The binder covers a patch of strands and loops on a Corynebacterium YbjN domain-containing protein, where hydrophobic side chains lie among several arginines. The structures here are computed, and every statement about binding is a prediction drawn from a modelled interface, with nothing measured.

Target sequence: MTQTFAPVDQERIETVLDEFDLKHFRGEDGTTRTAFPGLVVFFQIEDFGFKVSTRWLATARSAEDIQTLRLESNTLNQMMMRIRLHPVVRADGTAVLLIEAPFFTTVGVTDQQLRQMLNFYFSGIHHVAEQMRGHLPHIVDELEA

Starting binder, an 80-residue helical miniprotein: MEKIDELIKSTDKPSLKKLLKKIKKRIEEALDKDEVKRETIKEVKEDVEVYLDYLLIQGKVDGKTAKEIKKFVEEYEEAL

Modelled complex:
Amino acid sequence: MTQTFAPVDQERIETVLDEFDLKHFRGEDGTTRTAFPGLVVFFQIEDFGFKVSTRWLATARSAEDIQTLRLESNTLNQMMMRIRLHPVVRADGTAVLLIEAPFFTTVGVTDQQLRQMLNFYFSGIHHVAEQMRGHLPHIVDELEA
Amino acid sequence: MEKIDELIKSTDKPSLKKLLKKIKKRIEEALDKDEVKRETIKEVKEDVEVYLDYLLIQGKVDGKTAKEIKKFVEEYEEAL
């Protein structure tokens, strides 16, 4: 049995998303996008491989909620491999969360390795979302309302 | 803001109407702070785009309507 061993492009990512039965589309900037409840995921091809970025849709607005978001992001960053949480305080004083991971695939990866990379990343962002719901349930409830 | 009110009135889809109301509220909150800055409106635009991507994937908005809403926010940003 011959395995594909090649660099990653948007089409290979989209094939894996199809296998996972995940709806997706390609934005005008050429990035593939998919979603889960409360999460929008972006795939960007880079010179080193690819980067996956996720926007957690809840928004922290009070100083207390922003501090909680920052503190829990720091805790998870100390515990998680490869995946990094970036709380971003915006010009209007609110904060949002980006969850990002690079994957170094320039020399090539198999389809099975690519599936494992995406499974690993998706498991990670779901873990982040569950942890954040535990600490900031009111801003998740506001989003879902 | 008159343009977004028109979009809200003309939209029959509940999830899209809810999104338009959230966009309106977000813009009003930015204006109420006595600070209307290009960066704040850029952040509203980014939120709208991310939320529309979410609704597109969920099948709750079509591509044509999503483009119209994105264009509205872009025109508002450019007018500032």
């Amino acid at each position: 049995m011959t395995q594909t061993f090649a660099p990653v492009d948007q089409e290979r990512i989209e094939t894996v998303l199809d296998e996972f039965d995940l709806k997706h589309f390609r934005g005008e900037d050429g990035t593939t996008r998919t979603a889960f409840p409360g999460l929008v995921v972006f795939f960007q091809i880079e010179d080193f491989g690819f980067k996956v970025s996720t926007r957690w849709l809840a928004t922290a607005r009070s100083a207390e909620d922003i501090q909680t978001l920052r503190l829990e992001s720091n805790t998870l960053n100390q515990m998680m491999m490869r995946i990094r949480l970036h709380p971003v305080v915006r010009a209007d004083g609110t904060a949002v969360l980006l969850i990002e991971a690079p994957f170094f695939t320039t020399v090539g990866v198999t389809d099975q390795q690519l599936r494992q990379m995406l499974n690993f990343y998706f498991s990670g962002i779901h873990h982040v979302a569950e942890q954040m719901r535990g600490h900031l349930p009111h801003i998740v409830d506001e989003l879902e309302a | 803001m008159e343009k977004i009110d028109e979009l809200i009135k003309s939209t029959d889809k509940p999830s899209l109407k809810k999104l338009l109301k959230k966009i309106k509220k977000r813009i009003e909150e930015a204006l109420d702070k006595d600070e209307v800055k290009r960066e704040t409106i850029k952040e509203v635009k980014e939120d709208v785009e991310v939320y529309l991507d979410y609704l597109l994937i969920q099948g709750k908005v079509d591509g044509k309507t999503a483009k119209e809403i994105k264009k509205f926010v872009e025109e508002y940003e450019e007018a500032l």

Most of the starting contacts come from the binder's third helix. Each round alters the template, meaning the best design so far, and is judged against it.

Round 1 makes V50M and I57D, and the result is expected to be a much weaker binder. In the template, binder Val50 rests against target Val40 and Arg55, while Ile57 lies over a patch including target Phe25 and Ala35. The variant has no reliable placement. Burying a charge at 57 is a plausible cause, though methionine could also crowd position 50.

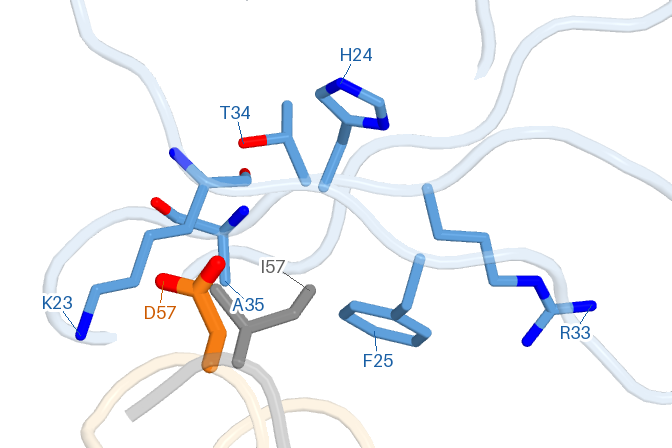
I57D, with the old side chain gray, the new one orange, and target residues including Lys23, Phe25 and Ala35 blue. In every panel, a dashed line is a polar contact in that particular model; the text follows the consensus of the predictions, so the two can differ.

Round 2 combines E29R, K33Y and Y54F, leaving predicted binding about the same. Binder positions 29 and 33 have little contact with the target. Phe54 lacks the hydroxyl to hydrogen bond with target Gly38 but still meets Pro37, Val40 and Leu57, so the ring may matter most. The template stays.

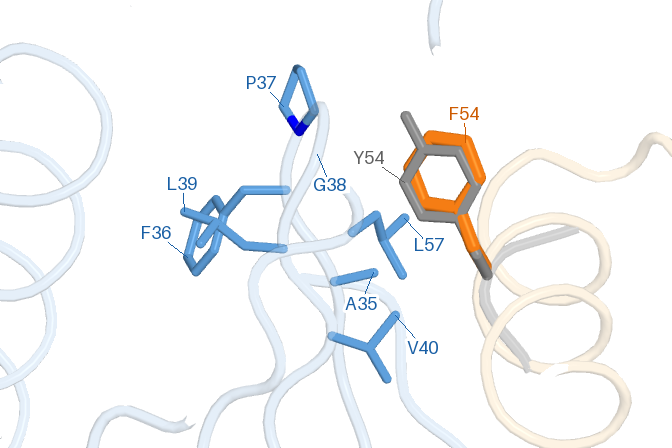
Y54F beside target Pro37, Gly38, Val40 and Leu57.

In round 3, E39N, V50I and D53Y are expected to give a far weaker binder. The template's Asp53 forms a salt bridge with target Arg33, which tyrosine cannot do, while its Glu39 only grazes target Ala91. Extra bulk at 50 and 53 may keep the helix from seating, but no dependable complex emerges to check this.

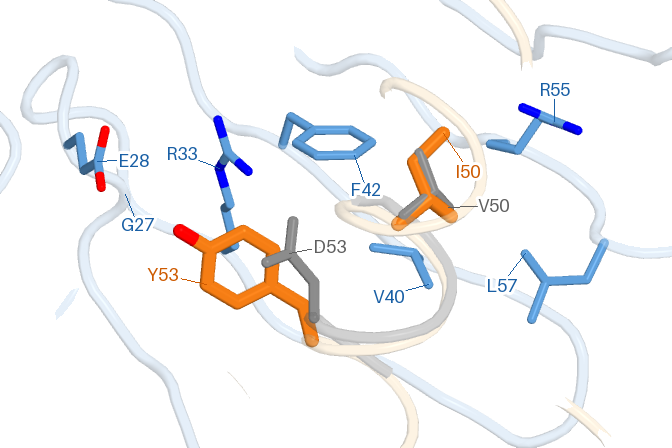
D53Y and V50I with target Arg33, Val40, Phe42 and Arg55.

Round 4 brings E43Q and D47A, and a much weaker binder is predicted. In the template, binder Glu43 hydrogen bonds to the backbone of target Ala91, and Asp47 pairs with target Arg55 and Arg90. Alanine cannot form those salt bridges, a likely reason the variant is not placed with confidence, although the changes are not separated.

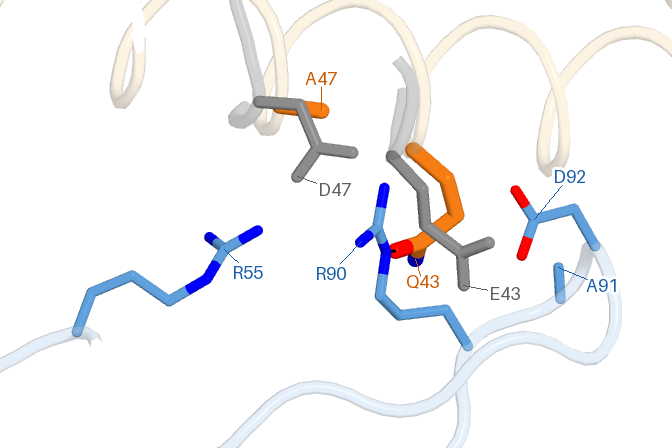
E43Q and D47A near target Arg55, Arg90, Ala91 and Asp92.

With R26T and D53N, round 5 is expected to yield a weaker binder. Binder position 26, on helix 2, loses its salt bridge to target Asp92. Asn53 holds target Arg33 by a neutral hydrogen bond, and binder Glu49 takes over the salt bridge, apparently without making up the losses.

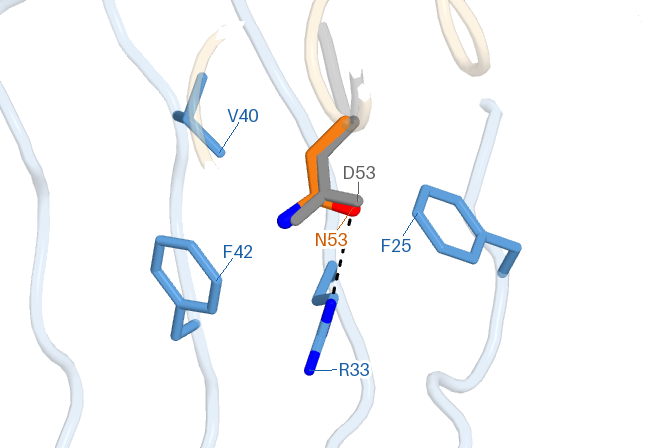
D53N with target Phe25, Arg33, Val40 and Phe42.

Round 6 introduces T40L and E43D, and this design is expected to be a stronger binder. Leu40 packs against target Ala91 and Asp92, which threonine only brushes. The shorter Asp43 keeps its hydrogen bond to Ala91, and binder Lys67 gains a salt bridge to target Glu28. A closer fit against the target loop may explain the gain. Both changes enter the template.

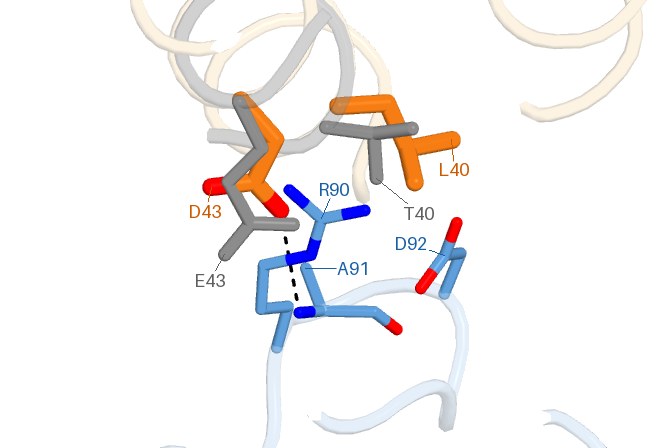
E43D and T40L beside target Arg90, Ala91 and Asp92.

Round 7, L40A with D53L, gives a far weaker binder by prediction. Ala40 gives up most of the loop contact. Leu53 reaches target Val40 and Phe42 but cannot pair with the charge on Arg33, and binder Tyr54 loses its hold on target Ala35 and Gly38, suggesting a shifted helix.

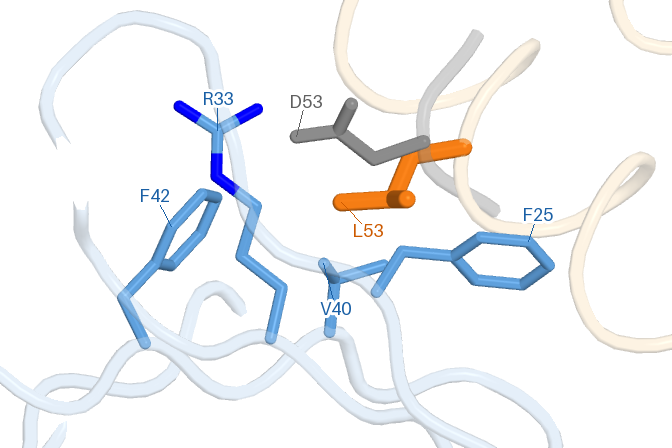
D53L among target Phe25, Arg33, Val40 and Phe42.

Round 8 tries R26K, L56Y and K67R, with no real difference in expected binding. Binder position 26 remains positive near target Arg90, Tyr56 covers target Phe25 as leucine does, and Arg67 loses the salt bridge to target Glu28. That bridge seems dispensable. None of these changes is kept.

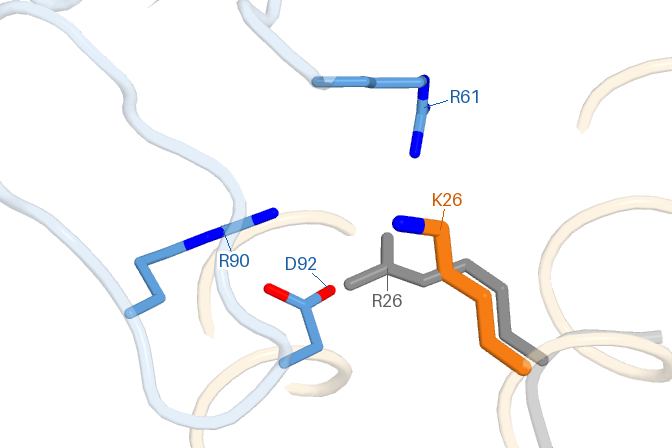
R26K near target Arg61, Arg90 and Asp92.

For round 9, K18V and L40F, the prediction is a weaker binder. Val18 drops lysine's hydrogen bond to the backbone of target Ala145. Phe40 touches the same loop residues as leucine, so its bulk finds no new partner. Either change could be responsible.

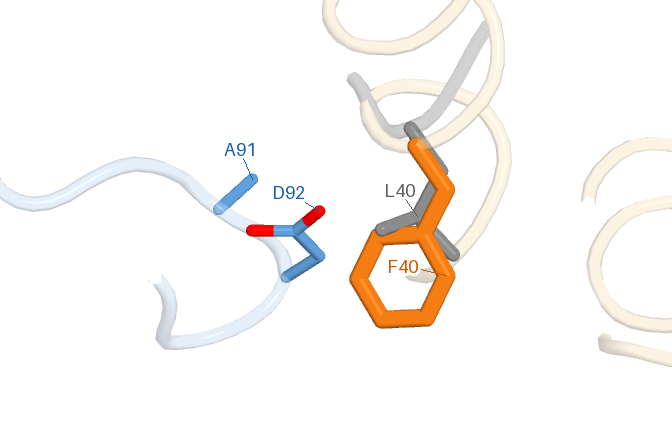
L40F next to target Ala91 and Asp92.

E39R and L56F follow in round 10 and are expected to make a weaker binder. Arg39 now leans on target Ala91, and Phe56 retains leucine's contact with target Phe25. These contacts do not explain the decline.

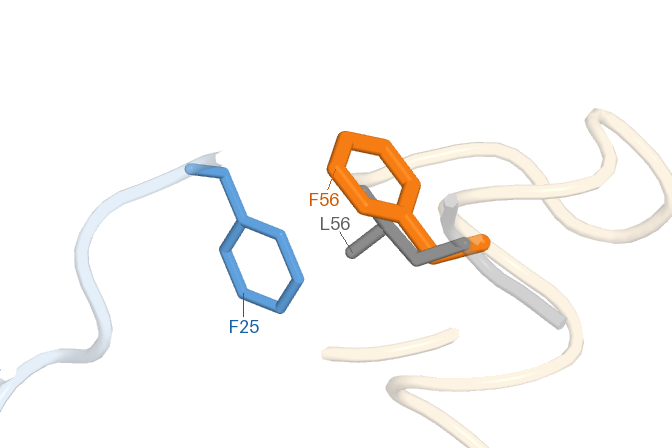
L56F alongside target Phe25.

Round 11 pairs A30S with Y54F, and predicted binding is essentially unchanged, so the template stands. Binder position 30 makes no lasting contact. Phe54 again loses the hydrogen bond to target Gly38 while staying on Val40 and Leu57, further evidence that the hydroxyl is optional.

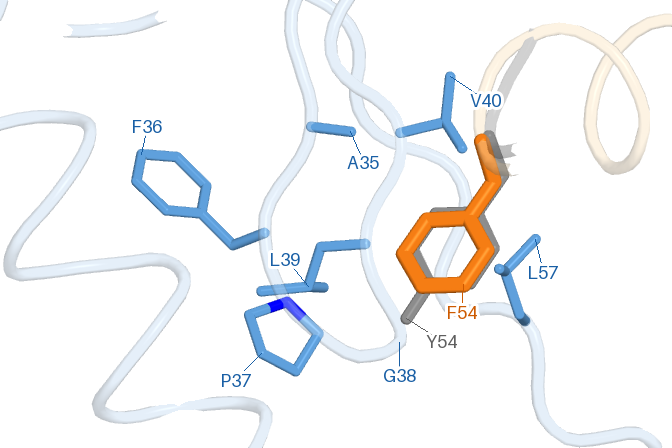
Y54F with target Ala35, Gly38, Val40 and Leu57.

Round 12 makes L40E, D53Q and I57M, and a much weaker binder is expected. The variant cannot be positioned reliably, so any explanation is tentative. Glu40 would put an acid beside target Asp92, Gln53 would give up the salt bridge to target Arg33, and Met57 would replace a branched side chain with a more flexible one.

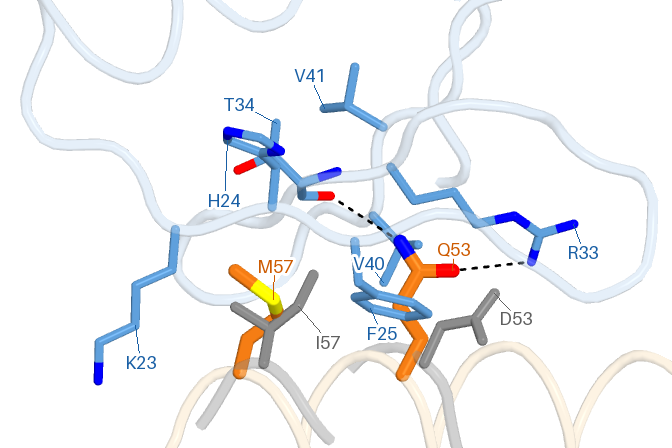
I57M and D53Q near target Lys23, Phe25, Arg33 and Thr34.

In round 13, L40T and Y51E produce a binder of about equal predicted strength. Thr40 loosens the loop contact and Glu51 lets go of target Leu57, while binder Arg26 regains its salt bridge to target Asp92. Neither Leu40 nor Tyr51 looks essential, though the template keeps both.

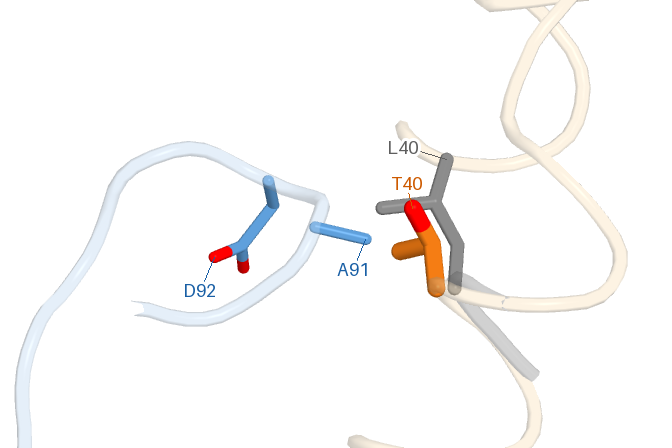
L40T beside target Ala91 and Asp92.

The round 14 design, with D53W and K67N, is expected to be a weaker binder. Trp53 spreads over target Phe25, Arg26, Gly27 and Arg33, but the salt bridges from binder positions 53 and 67 both disappear. The wider packing apparently fails to compensate.

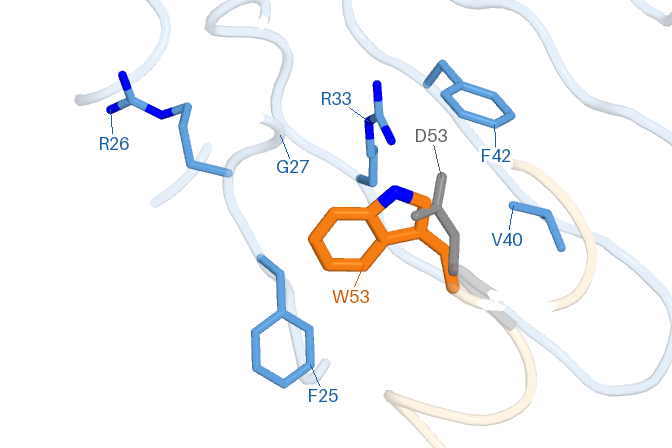
D53W with target Phe25, Arg26, Gly27 and Arg33.

Round 15 tests L40T with I57F, and predicted binding weakens. Phe57 adds contact with target His24 and Arg33, yet binder Tyr54 comes away from target Ala35. Since L40T is tolerated in round 13, suspicion falls on the large ring, though it is not tested alone.

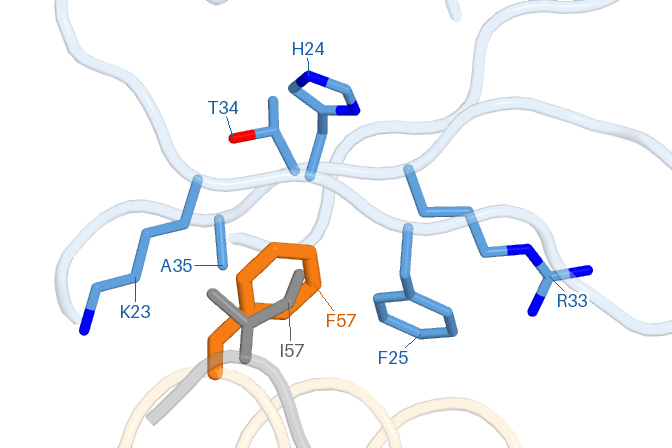
I57F among target His24, Phe25, Arg33 and Ala35.

Y51N and I57L, in round 16, leave the design neither stronger nor weaker by prediction. Asn51 hardly reaches target Leu57. The binder's new Leu57 covers isoleucine's patch and adds a backbone hydrogen bond to target Lys23, so a similarly sized aliphatic residue seems acceptable. The template is unchanged.

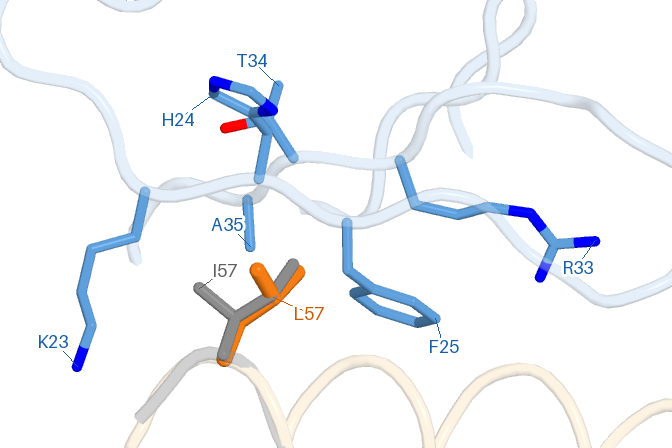
I57L with target Lys23, His24, Phe25 and Ala35.

Round 17 makes E2K and D53S, which are expected to give a stronger binder. Binder position 2 has no steady target contact. Ser53 stays against target Phe25 and hydrogen bonds to Arg33, while binder Glu49 takes up the salt bridge and Val50 reaches target Phe42. Asn53 produces a similar handover in round 5, so serine's small size may be the difference, though the accompanying changes also differ. Both changes are carried forward.

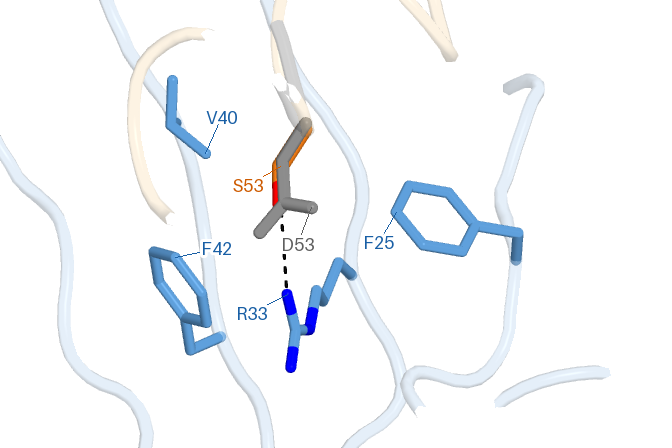
D53S beside target Phe25, Arg33, Val40 and Phe42.

With K22I, D32K and D34E in round 18, the prediction is a stronger binder. These residues, on the binder's second helix and the following loop, make no steady contact with the target before or after, so the contacts leave the gain unexplained. All three join the template.

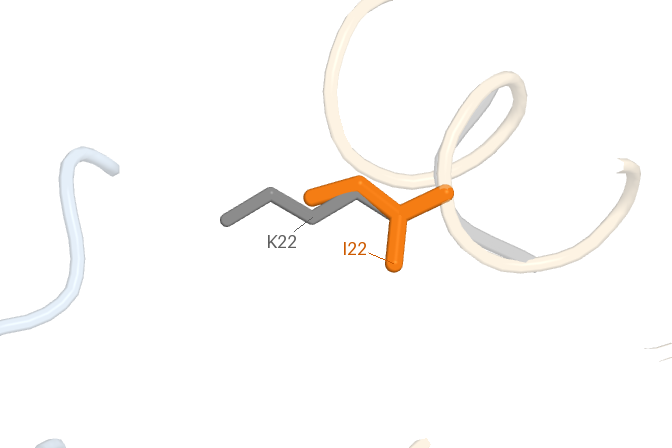
K22I, with no target residue near enough to be drawn.

Round 19 applies L56M and Q58R, and expected binding stays about level. Met56 keeps the contact with target Phe25. Arg58 gains a salt bridge to target Glu144, while binder Ser15 loses its hydrogen bond to target Leu143, perhaps an even trade. Neither change is adopted.

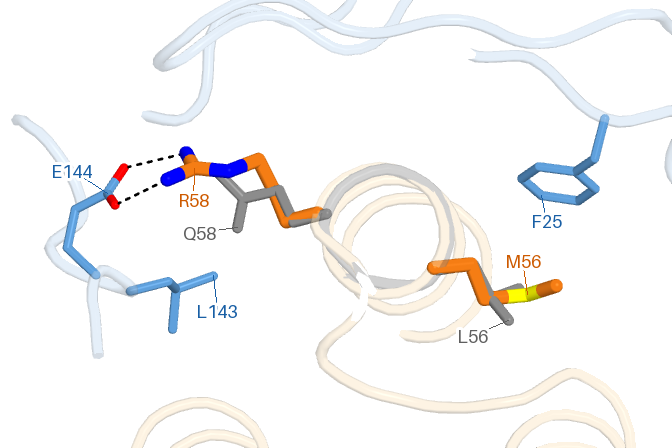
Q58R and L56M with target Phe25, Leu143 and Glu144.

The best design is the one from round 18, carrying E2K, K22I, D32K, D34E, T40L, E43D and D53S. It is expected to be a far stronger binder than the start, and its interface is modelled with confidence.

Final sequence: MKKIDELIKSTDKPSLKKLLKIIKKRIEEALKKEEVKRELIKDVKEDVEVYLSYLLIQGKVDGKTAKEIKKFVEEYEEAL

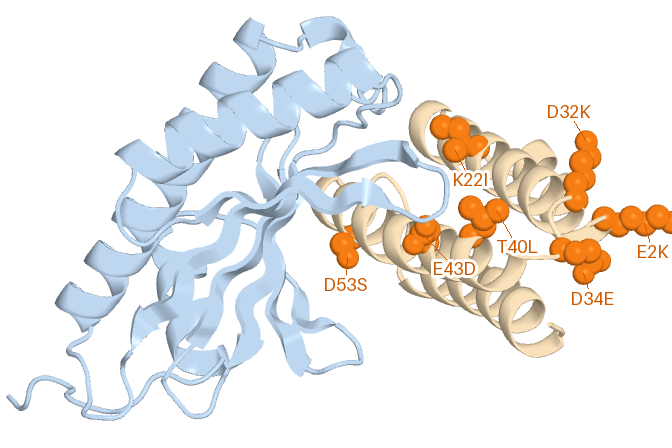
The whole final complex, with the target pale blue, the binder pale orange, and side chains that differ from the start as orange spheres.

For this target, the predictions favor a helix that combines compact hydrophobic packing with acids facing the arginines. Binder Asp47 pairs with target Arg55 and Arg90, Glu49 pairs with target Arg33, and Asp43 hydrogen bonds to the backbone of target Ala91. For packing, they favor valine at binder position 50 over target Val40 and Phe42, an aromatic ring at 54 against target Val40 and Leu57, and isoleucine or leucine at 57 against target Phe25 and Ala35. Binder position 53 does best small and polar, with serine in the best design. Leucine suits 40, though threonine can serve, and 51 tolerates polar replacements.

The designs predicted to bind less well carry a large side chain at 53, a charge or a ring at 57, more bulk at 50, or neutral residues in place of the acids at 43 and 47, so these are the things to avoid. Because every round changes several residues at once, each preference is an inference from the overall pattern.